The target is a putative nucleic acid binding protein from Rhodospirillales: MRLVIDCNIFISAALTPAGTCRLALAEAVKNHEILLSEEILEEYREVANRKKFVAIRDRIHVLIEEVALRATFASAVSSGEIPGISDEDDAVYVIVAVNEGADAIVTGNTRHFTAPSYGSALVVSAREFLDMVGG

The starting binder is a nanobody of 120 residues: QVQLQESGGGLVQAGGSLRLSCAASGRTDNIAQMAWFRQTPGKEREFVAAIVYSLGIILYADSVKGRLTISRGNAKNTVSLQMNVLKPDDTAVYYCAAIAIDDDDLEDYWGQGTQVTVSS

Predicted starting complex, target first:
């Protein structure tokens, strides 16, 4: 699958090394195409450096850099309006997903996204992603 | 959904001690981390100490190592901050914070804060 990954997947994976989000990242890196942009990568790094995450910061960065080494980089230049975005930080994920024809946006916070899909991309949890590919 | 309540703040002379406590209530079963932050007027919140339950880690800011100790309280989802050898620079509002993971949703919560004032 062609995937865009929300930053909270990395935070949750760092907090729970045996949890669903960590398993989803491992599956994505091993068997799928991860779509990234400079703007998404900047968002990942900004979030990882927030003071509330200082205790797990190094763990978050290791996961981010592992994904970045294997990702397909795309442009996040908007070619049109994207309906249903309530936060500009969410827009970078949706722009890449729509422009690149992603199959899914994998997120640990479905309230981050107000629609169940954007273009071809389904908004799914880490558990839903694993269920889709585990069959 | 999670409420945090700090207690134990007050006025103390330099070199003295205080013990802060934070109790979490509501939906507390998925708390992954509890932490203390502090803030002086006109400055950003500064990390003090954290317990990451899921990893079994305790972390301290360099400025407080050896003087402040974070520990779990006797009640579930309670943390304490033992503050020893207090300095005027430790004067701040101390906030309790929590990170919870609920069905892969990540939420953070903050208390109202408790004032600690260290007189010279």
């Amino acid at each position: 699958m062609r995937l865009v990954i929300d930053c909270n997947i990395f935070i949750s994976a760092a907090l729970t090394p045996a949890g669903t989000c960590r398993l989803a990242l491992a599956e994505a890196v091993k068997n799928h195409e991860i779509l990234l942009s400079e703007e998404i990568l900047e968002e990942y790094r900004e979030v990882a450096n927030r003071k509330k995450f200082v205790a797990i910061r190094d763990r978050i960065h290791v996961l981010i850099e592992e994904v970045a080494l294997r990702a397909t980089f795309a442009s996040a230049v908007s070619s049109g309006e994207i309906p249903g975005i309530s936060d500009e930080d969410d827009a970078v994920y949706v722009i890449v997903a729509v422009n690149e024809g992603a199959d899914a946006i994998v997120t640990g916070n479905t309230r981050h996204f107000t629609a169940p899909s954007y273009g071809s991309a389904l908004v799914v949890s880490a558990r839903e992603f694993l269920d889709m590919v585990g069959g | 959904q999670v409420q945090l309540q700090e207690s134990g703040g007050g006025l103390v002379q330099a070199g003295g001690s205080l013990r802060l406590s934070c109790a979490a209530s509501g939906r507390t079963d998925n708390i992954a981390q509890m932490a203390w932050f502090r803030q002086t007027p006109g400055k950003e919140r500064e990390f003090v100490a954290a317990i990451v339950y899921s990893l079994g880690i305790i972390l301290y800011a360099d400025s407080v190592k050896g003087r402040l100790t974070i520990s779990r309280g006797n009640a579930k989802n309670t943390v304490s901050l033992q503050m020893n050898v207090l300095k005027p620079d430790d004067t701040a509002v101390y906030y309790c914070a929590a990170i919870a993971i609920d069905d892969d949703d990540l939420e953070d919560y903050w208390g109202q804060g408790t004032q600690v004032t260290v007189s010279s």

Each chain is numbered sequentially, without an antibody numbering scheme. The site includes a helical stretch of the target around Ile11, Ser12 and Leu15, a loop running from Lys51 to Ile56, and Arg111. The binder meets it with all three complementarity-determining regions (CDRs) and with framework residues Phe37, Glu44, Arg45 and Phe47. All structures and binding outcomes here are computed predictions, not measurements. Each mutant is compared with the parent sequence, meaning the best design up to that point.

The first mutant changes Ser54 to Thr in CDR2 and Ile101 to Val in CDR3. Ser54 hydrogen-bonds to the backbone of target Leu15, while Ile101 rests on target Ser12 and Leu15. Predicted binding rises, and both changes enter the parent sequence. Thr54 keeps the hydrogen bond and adds contact with target Thr16, plausibly through its extra methyl group, while Val101 retains Leu15. Either change could account for the gain.

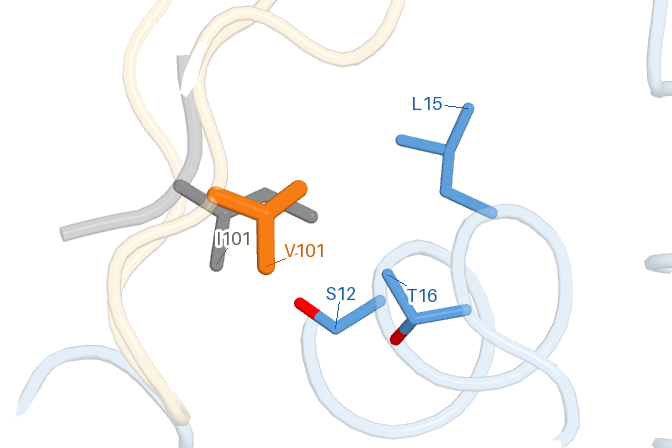
Ile101 to Val beside target Ser12, Leu15 and Thr16, with the old side chain gray, the new one orange and the target's residues blue. Dashes in these pictures mark polar contacts in a single prediction; a bond that most other predictions lack is treated as absent in the text.

Next, Ala32 in CDR1 becomes Leu and Leu106 in CDR3 becomes Pro. The old residues touch target Leu15 and Ile11, respectively. This mutant is the weaker predicted binder and is set aside. Leu32 still meets Leu15, and Pro106 adds target Asn8. However, binder Val101 leaves Leu15, and binder Asp103 loses its bonds to target Thr20 and Arg127. Proline may reshape CDR3 in a way that new contacts from binder Asp104 and Asp105 cannot offset.

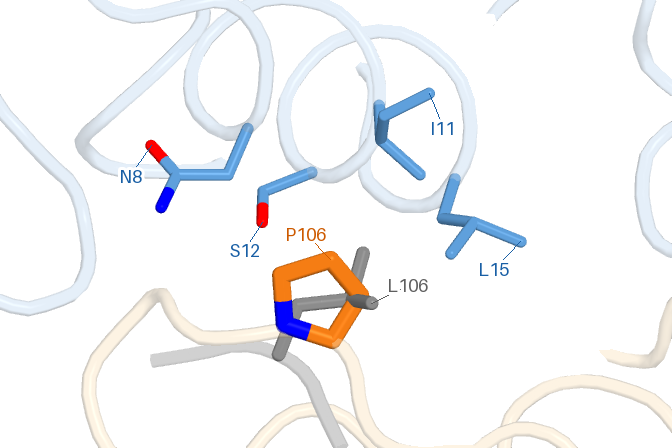
Leu106 to Pro, with target Asn8, Ile11, Ser12 and Leu15.

Another mutant combines Val52 to Ile in CDR2 with Asp105 to Asn in CDR3. Val52 lies against target Ile56, while Asp105 forms a salt bridge with target Arg111 and a backbone hydrogen bond with target Gly108. The computed outlook for binding is strongly negative, and the pair is dropped. No reliable placement on the target emerges, so added bulk at 52 and lost charge at 105 both remain possible causes.

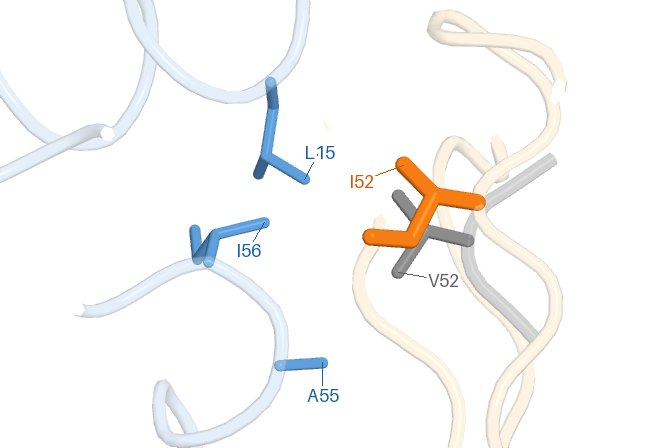
Val52 to Ile, with target Leu15, Ala55 and Ile56.

Ile99, a CDR3 residue in contact with target Phe53, is changed to Leu. Predicted binding goes up, and Leu99 joins the parent sequence. It touches both Phe53 and Leu15 of the target, and binder Val101 gains target Thr16. Leucine is the same size as isoleucine but branches farther from the backbone, which probably helps it span the two hydrophobic residues.

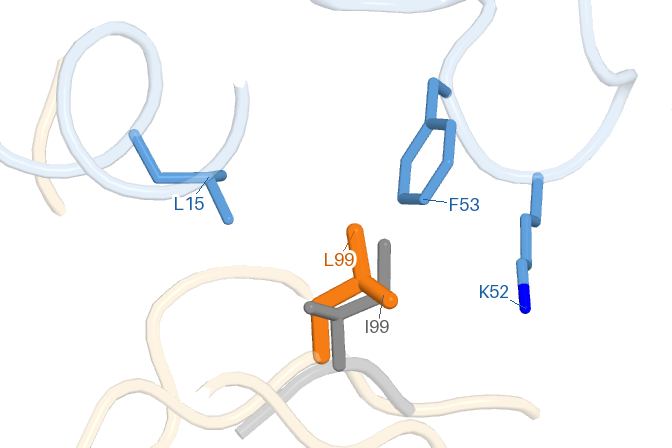
Ile99 to Leu, with target Leu15, Lys52 and Phe53.

Gln33 to Met in CDR1 is then paired with Leu106 to His. Gln33 hydrogen-bonds to the backbone of target Lys52, and Leu106 sits against target Ile11 and Phe53. The mutant is expected to bind more weakly and is not kept. Met33 cannot make that bond and only grazes the target. His106 keeps both neighbors and adds target Asn8, but brings a polar ring to a greasy surface. Binder Arg45 and Asp104 also lose hydrogen bonds, so the cost may be shared.

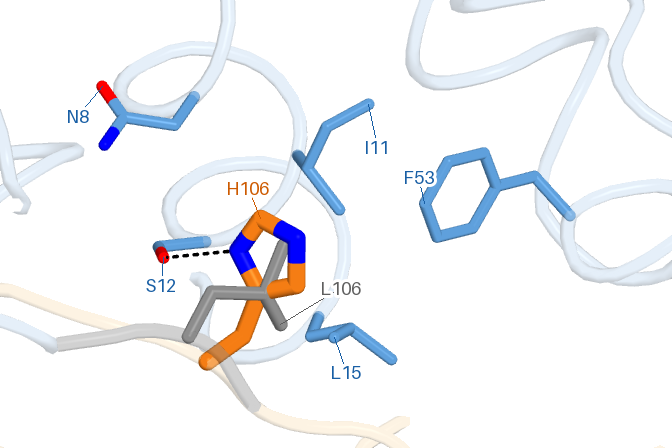
Leu106 to His, with target Asn8, Ile11, Ser12, Leu15 and Phe53.

Leu99, which spans target Leu15 and Phe53, is next changed to Ala. The predicted effect on binding is negative, so leucine stays. Ala99 hardly reaches either residue, and binder Leu106 also loses Phe53. A methyl group seems too small to fill this hydrophobic space.

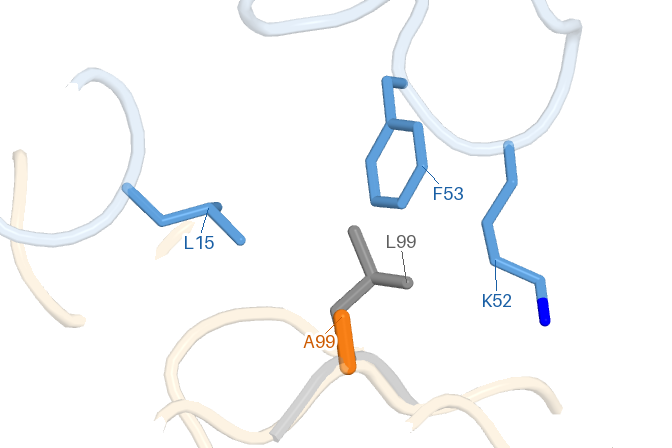
Leu99 to Ala, with target Leu15, Lys52 and Phe53.

Two CDR3 changes follow, Asp104 to Gly and Leu106 to Val. Asp104 hydrogen-bonds to target Ser125 and the backbone of Ala126 and Arg127, while Leu106 touches target Ile11 and Phe53. Modelled binding improves, and both changes are carried forward. Gly104 makes only glancing contact, but Val106 settles against target Ile11, Ser12 and Leu15. Binder Asp105 regains its backbone bond to target Gly108 and touches Asn109. A flexible glycine and a compact valine may seat the loop well enough to outweigh the lost hydrogen bonds, which include those of binder Gln33 and Asp103.

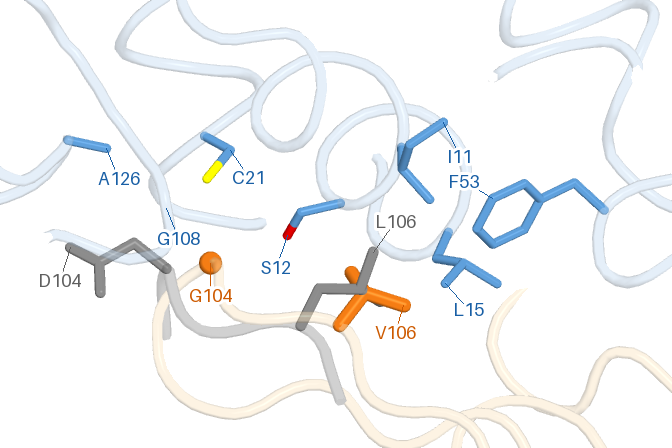
Asp104 to Gly and Leu106 to Val, with target residues including Ile11, Ser12, Leu15 and Ala126.

Asp105, now lying against target Gly108 and Asn109, is changed to Val. This mutant is a far weaker predicted binder and is discarded. Val105 only brushes Gly108, and the backbone hydrogen bond is gone. Although that bond uses no side-chain atoms, a branched, nonpolar residue may disfavor the loop shape it requires.

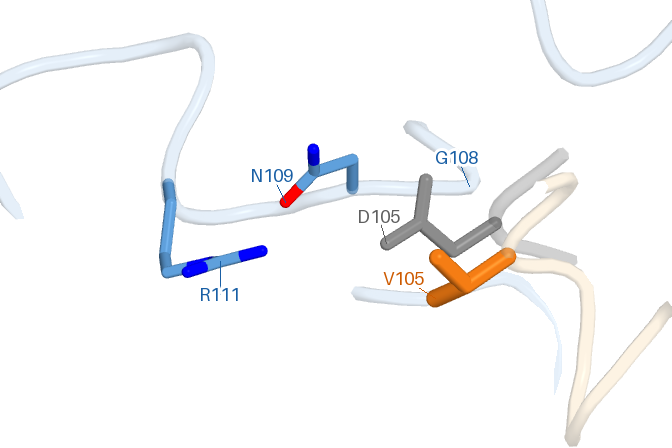
Asp105 to Val, with target Gly108, Asn109 and Arg111.

Leu99 to Met is combined with Asp108 to Trp, also in CDR3. Leu99 contacts target Leu15 and Phe53, and Asp108 forms a salt bridge with target Lys52. The computed binding outlook is very poor, and neither change is kept. The binder adopts a different pose, with Met99 on target Glu66 and Trp108 on target Leu69. Losing the charge pair may release the original arrangement, though methionine could contribute.

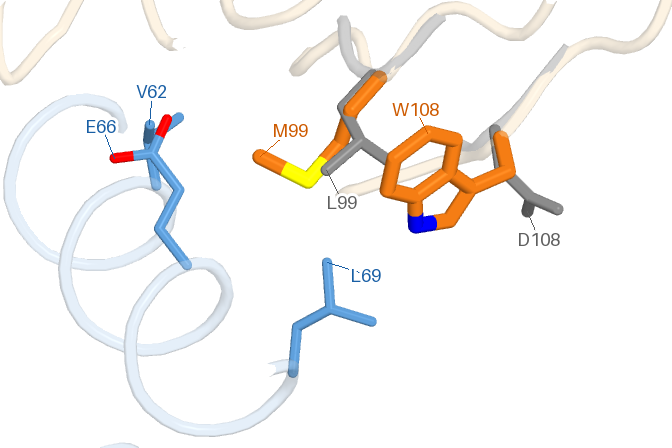
Leu99 to Met and Asp108 to Trp, with the parent laid onto the mutant's pose beside target Val62, Glu66 and Leu69.

Thr54 and Val101 are both changed to Tyr. Thr54 bonds to the backbone of target Leu15, and Val101 touches the same residue. Predicted binding falls sharply, leaving the parent sequence unchanged. Tyr54 contacts target Leu15 and Thr16 without the hydrogen bond, while Tyr101 trades Leu15 for Ser12 and Thr16. The two large rings may crowd this part of the site.

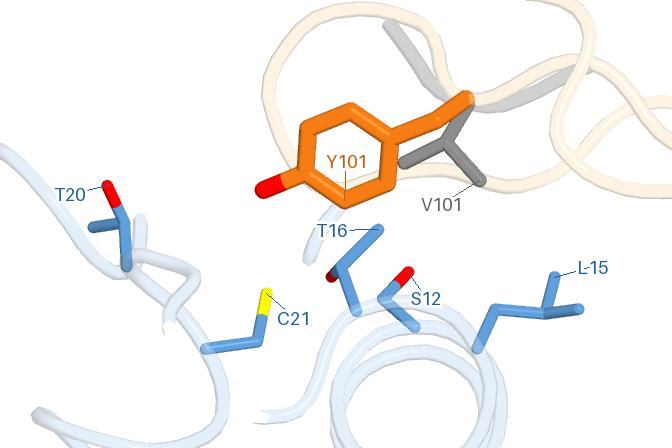
Val101 to Tyr, with target Ser12, Leu15, Thr16, Thr20 and Cys21.

The next mutant changes Asp103 to Trp and Asp108 to Pro. Asp103, in CDR3, lightly touches target Gly108 and Arg127, while Asp108 pairs with target Lys52. It is predicted to be a much weaker binder and is dropped. Its position on the target is too uncertain for contacts to be read. Lost negative charge, added bulk and a constrained backbone are all possible causes.

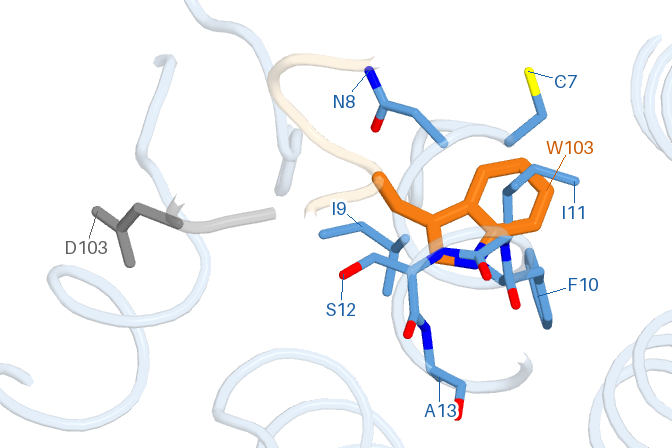
Asp103 to Trp, with the mutant laid onto the parent's pose beside target residues Cys7 to Ala13.

Asp108, the partner of target Lys52, is now changed to Ser on its own. The expected effect on binding is strongly negative, so aspartate remains. The pose changes, and Ser108 has no lasting contact with the target. Since a small, polar, neutral residue does not substitute, the salt bridge probably helps hold the binder in place.

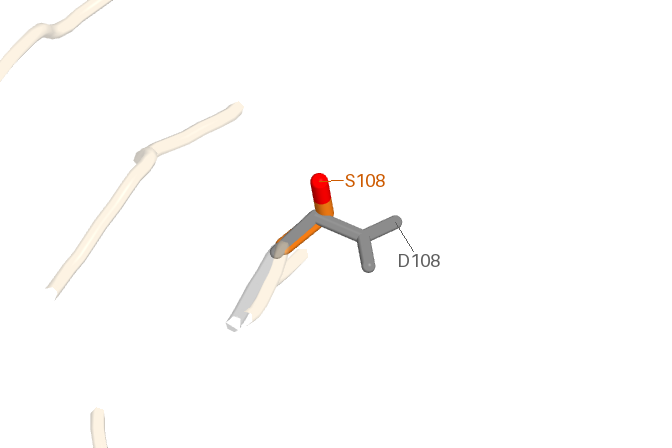
Asp108 to Ser, with the parent laid onto the mutant's pose and no target residue near enough to draw.

Thr54 to Tyr returns, this time with Leu59 to Ile in CDR2. Thr54 bonds to the backbone of target Leu15, and Leu59 touches target Ala55. Predicted binding is about level, and the parent sequence stands. Tyr54 gives up the hydrogen bond but lies against target Thr16. Ile59 keeps Ala55, which binder Phe47 now also reaches. Tyrosine can thus be tolerated at 54, suggesting that Tyr101 was the larger problem in the double tyrosine mutant.

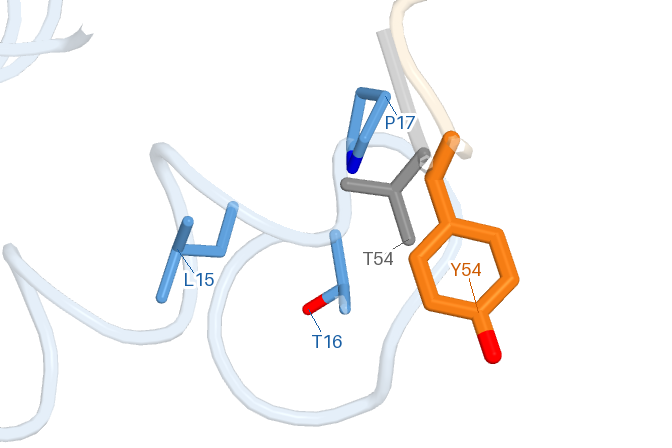
Thr54 to Tyr, with target Leu15, Thr16 and Pro17.

Leu55 to Arg in CDR2 is paired with Asp108 to Ser. Leu55 rests on target Pro17 and Arg59, and Asp108 pairs with target Lys52. This mutant is a far weaker predicted binder, with no dependable pose, and is set aside. Arg55 might be repelled by Arg59, but Ser108 alone already causes a large loss, so little can be concluded about position 55.

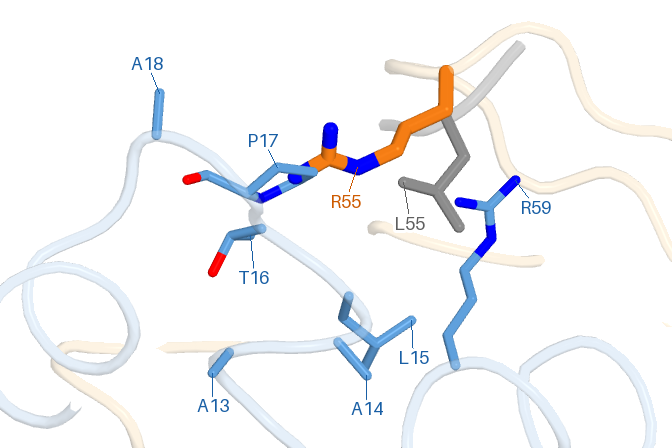
Leu55 to Arg, with the mutant laid onto the parent's pose beside target residues including Leu15, Pro17 and Arg59.

In CDR2, Ala50 becomes Lys and Val52 becomes Ile. Ala50 just grazes target Ala55, and Val52 contacts target Ile56. The modelled outlook for binding is much worse, and both changes are dropped. Lys50 hydrogen-bonds to the backbone of target Lys52, but Ile52 makes only faint contact. In the framework, Phe37 and Glu44 lose target Lys51, and Phe47 loses target Val54. The larger side chains may push this target loop away, a cost that new hydrogen bonds from binder Asp103 do not recover.

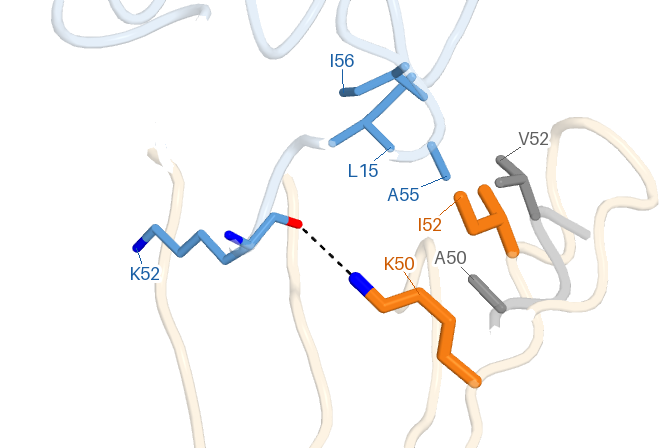
Val52 to Ile and Ala50 to Lys, with target Leu15, Lys52, Ala55 and Ile56.

Leu59 to Phe accompanies Asp108 to Leu. The old residues meet target Ala55 and Lys52, respectively. Predicted binding drops steeply, and the mutant is not kept. No trustworthy complex emerges. Removing the salt bridge could be sufficient explanation, leaving the effect of Phe59 unknown.

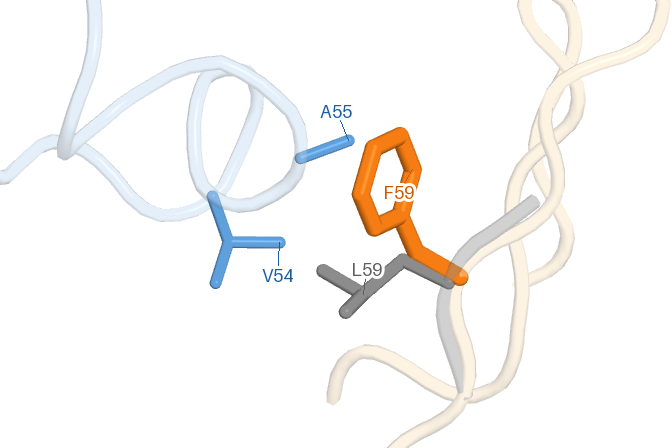
Leu59 to Phe, with the mutant laid onto the parent's pose beside target Val54 and Ala55.

Asp103, in light contact with target Gly108 and Arg127, is changed to Asn. The mutant is expected to bind far more weakly, so Asp103 stays. Asn103 still brushes Gly108, and binder Leu59 gains target Val54. These small shifts do not explain the loss. Asparagine preserves shape while removing charge, so longer-range attraction to Arg127 may matter.

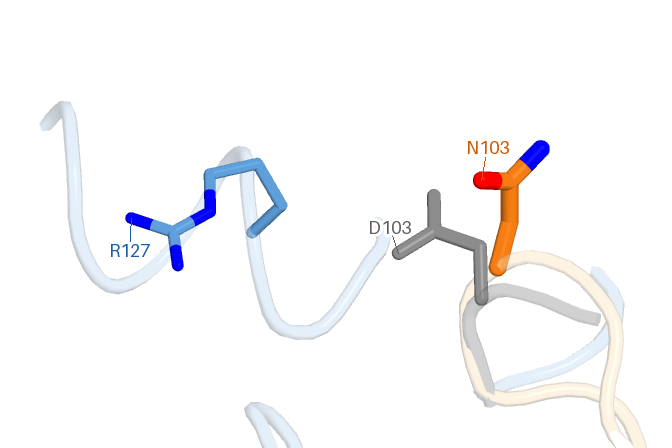
Asp103 to Asn, with target Arg127.

Glu107 in CDR3 is changed to Pro. It paired with target Arg111 in the starting design but has no persistent target contact in the parent sequence. The predicted binding outlook is strongly negative, and the change is rejected. No reliable pose is found. Proline may distort the backbone between binder Val106 and Asp108, although the lost charge could also count.

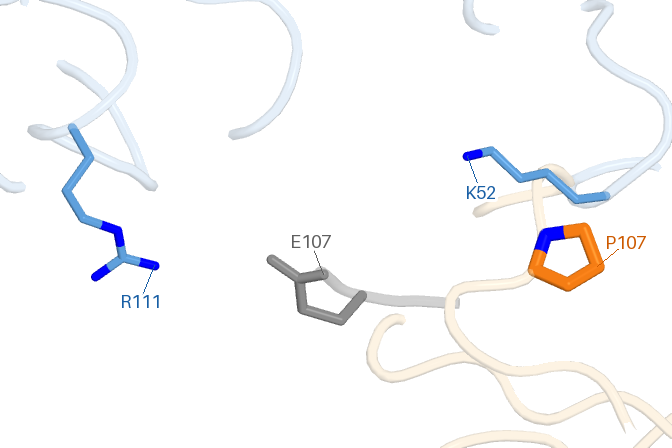
Glu107 to Pro, with the mutant laid onto the parent's pose beside target Lys52 and Arg111.

The best design overall carries Ser54 to Thr, Ile99 to Leu, Ile101 to Val, Asp104 to Gly and Leu106 to Val. It has a confidently modelled interface and is predicted to bind far better than the starting nanobody.

Its sequence is: QVQLQESGGGLVQAGGSLRLSCAASGRTDNIAQMAWFRQTPGKEREFVAAIVYTLGIILYADSVKGRLTISRGNAKNTVSLQMNVLKPDDTAVYYCAALAVDDGDVEDYWGQGTQVTVSS

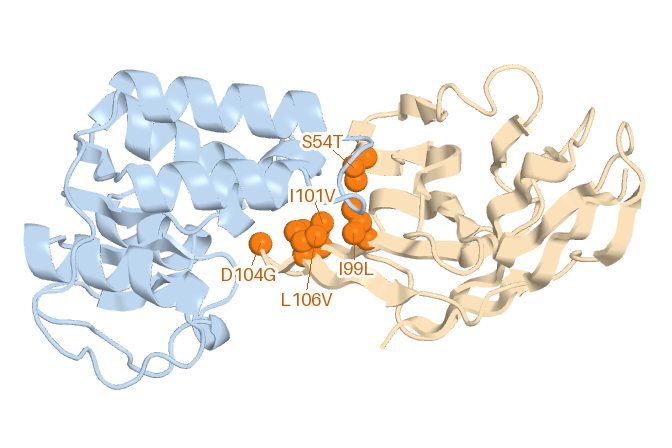
The final complex, with the target pale blue, the binder pale orange and the side chains that differ from the start as orange spheres.

Against this target, the predictions favor modestly sized aliphatic side chains around its Leu15. Binder Leu99 spans target Leu15 and Phe53 better than Ile or Ala, while valines at 101 and 106, the latter introduced with Gly104, complete the cluster. In CDR2, Thr54 bonds to the target's backbone, and Val52, Leu55 and Leu59 cover target Ile56, Pro17 and Ala55. Framework Phe37, Glu44 and Arg45 hold target Lys51, with Phe47 on target Val54.

The predictions also favor an acidic CDR3: Asp108 to pair with target Lys52, Asp105 against target Gly108 and Asn109, and Asp103 near target Arg127. They argue against replacing any of these aspartates or putting proline at 107. More tentatively, since these changes came in pairs, they disfavor extra bulk at 50, 52 and 101, and proline or histidine at 106.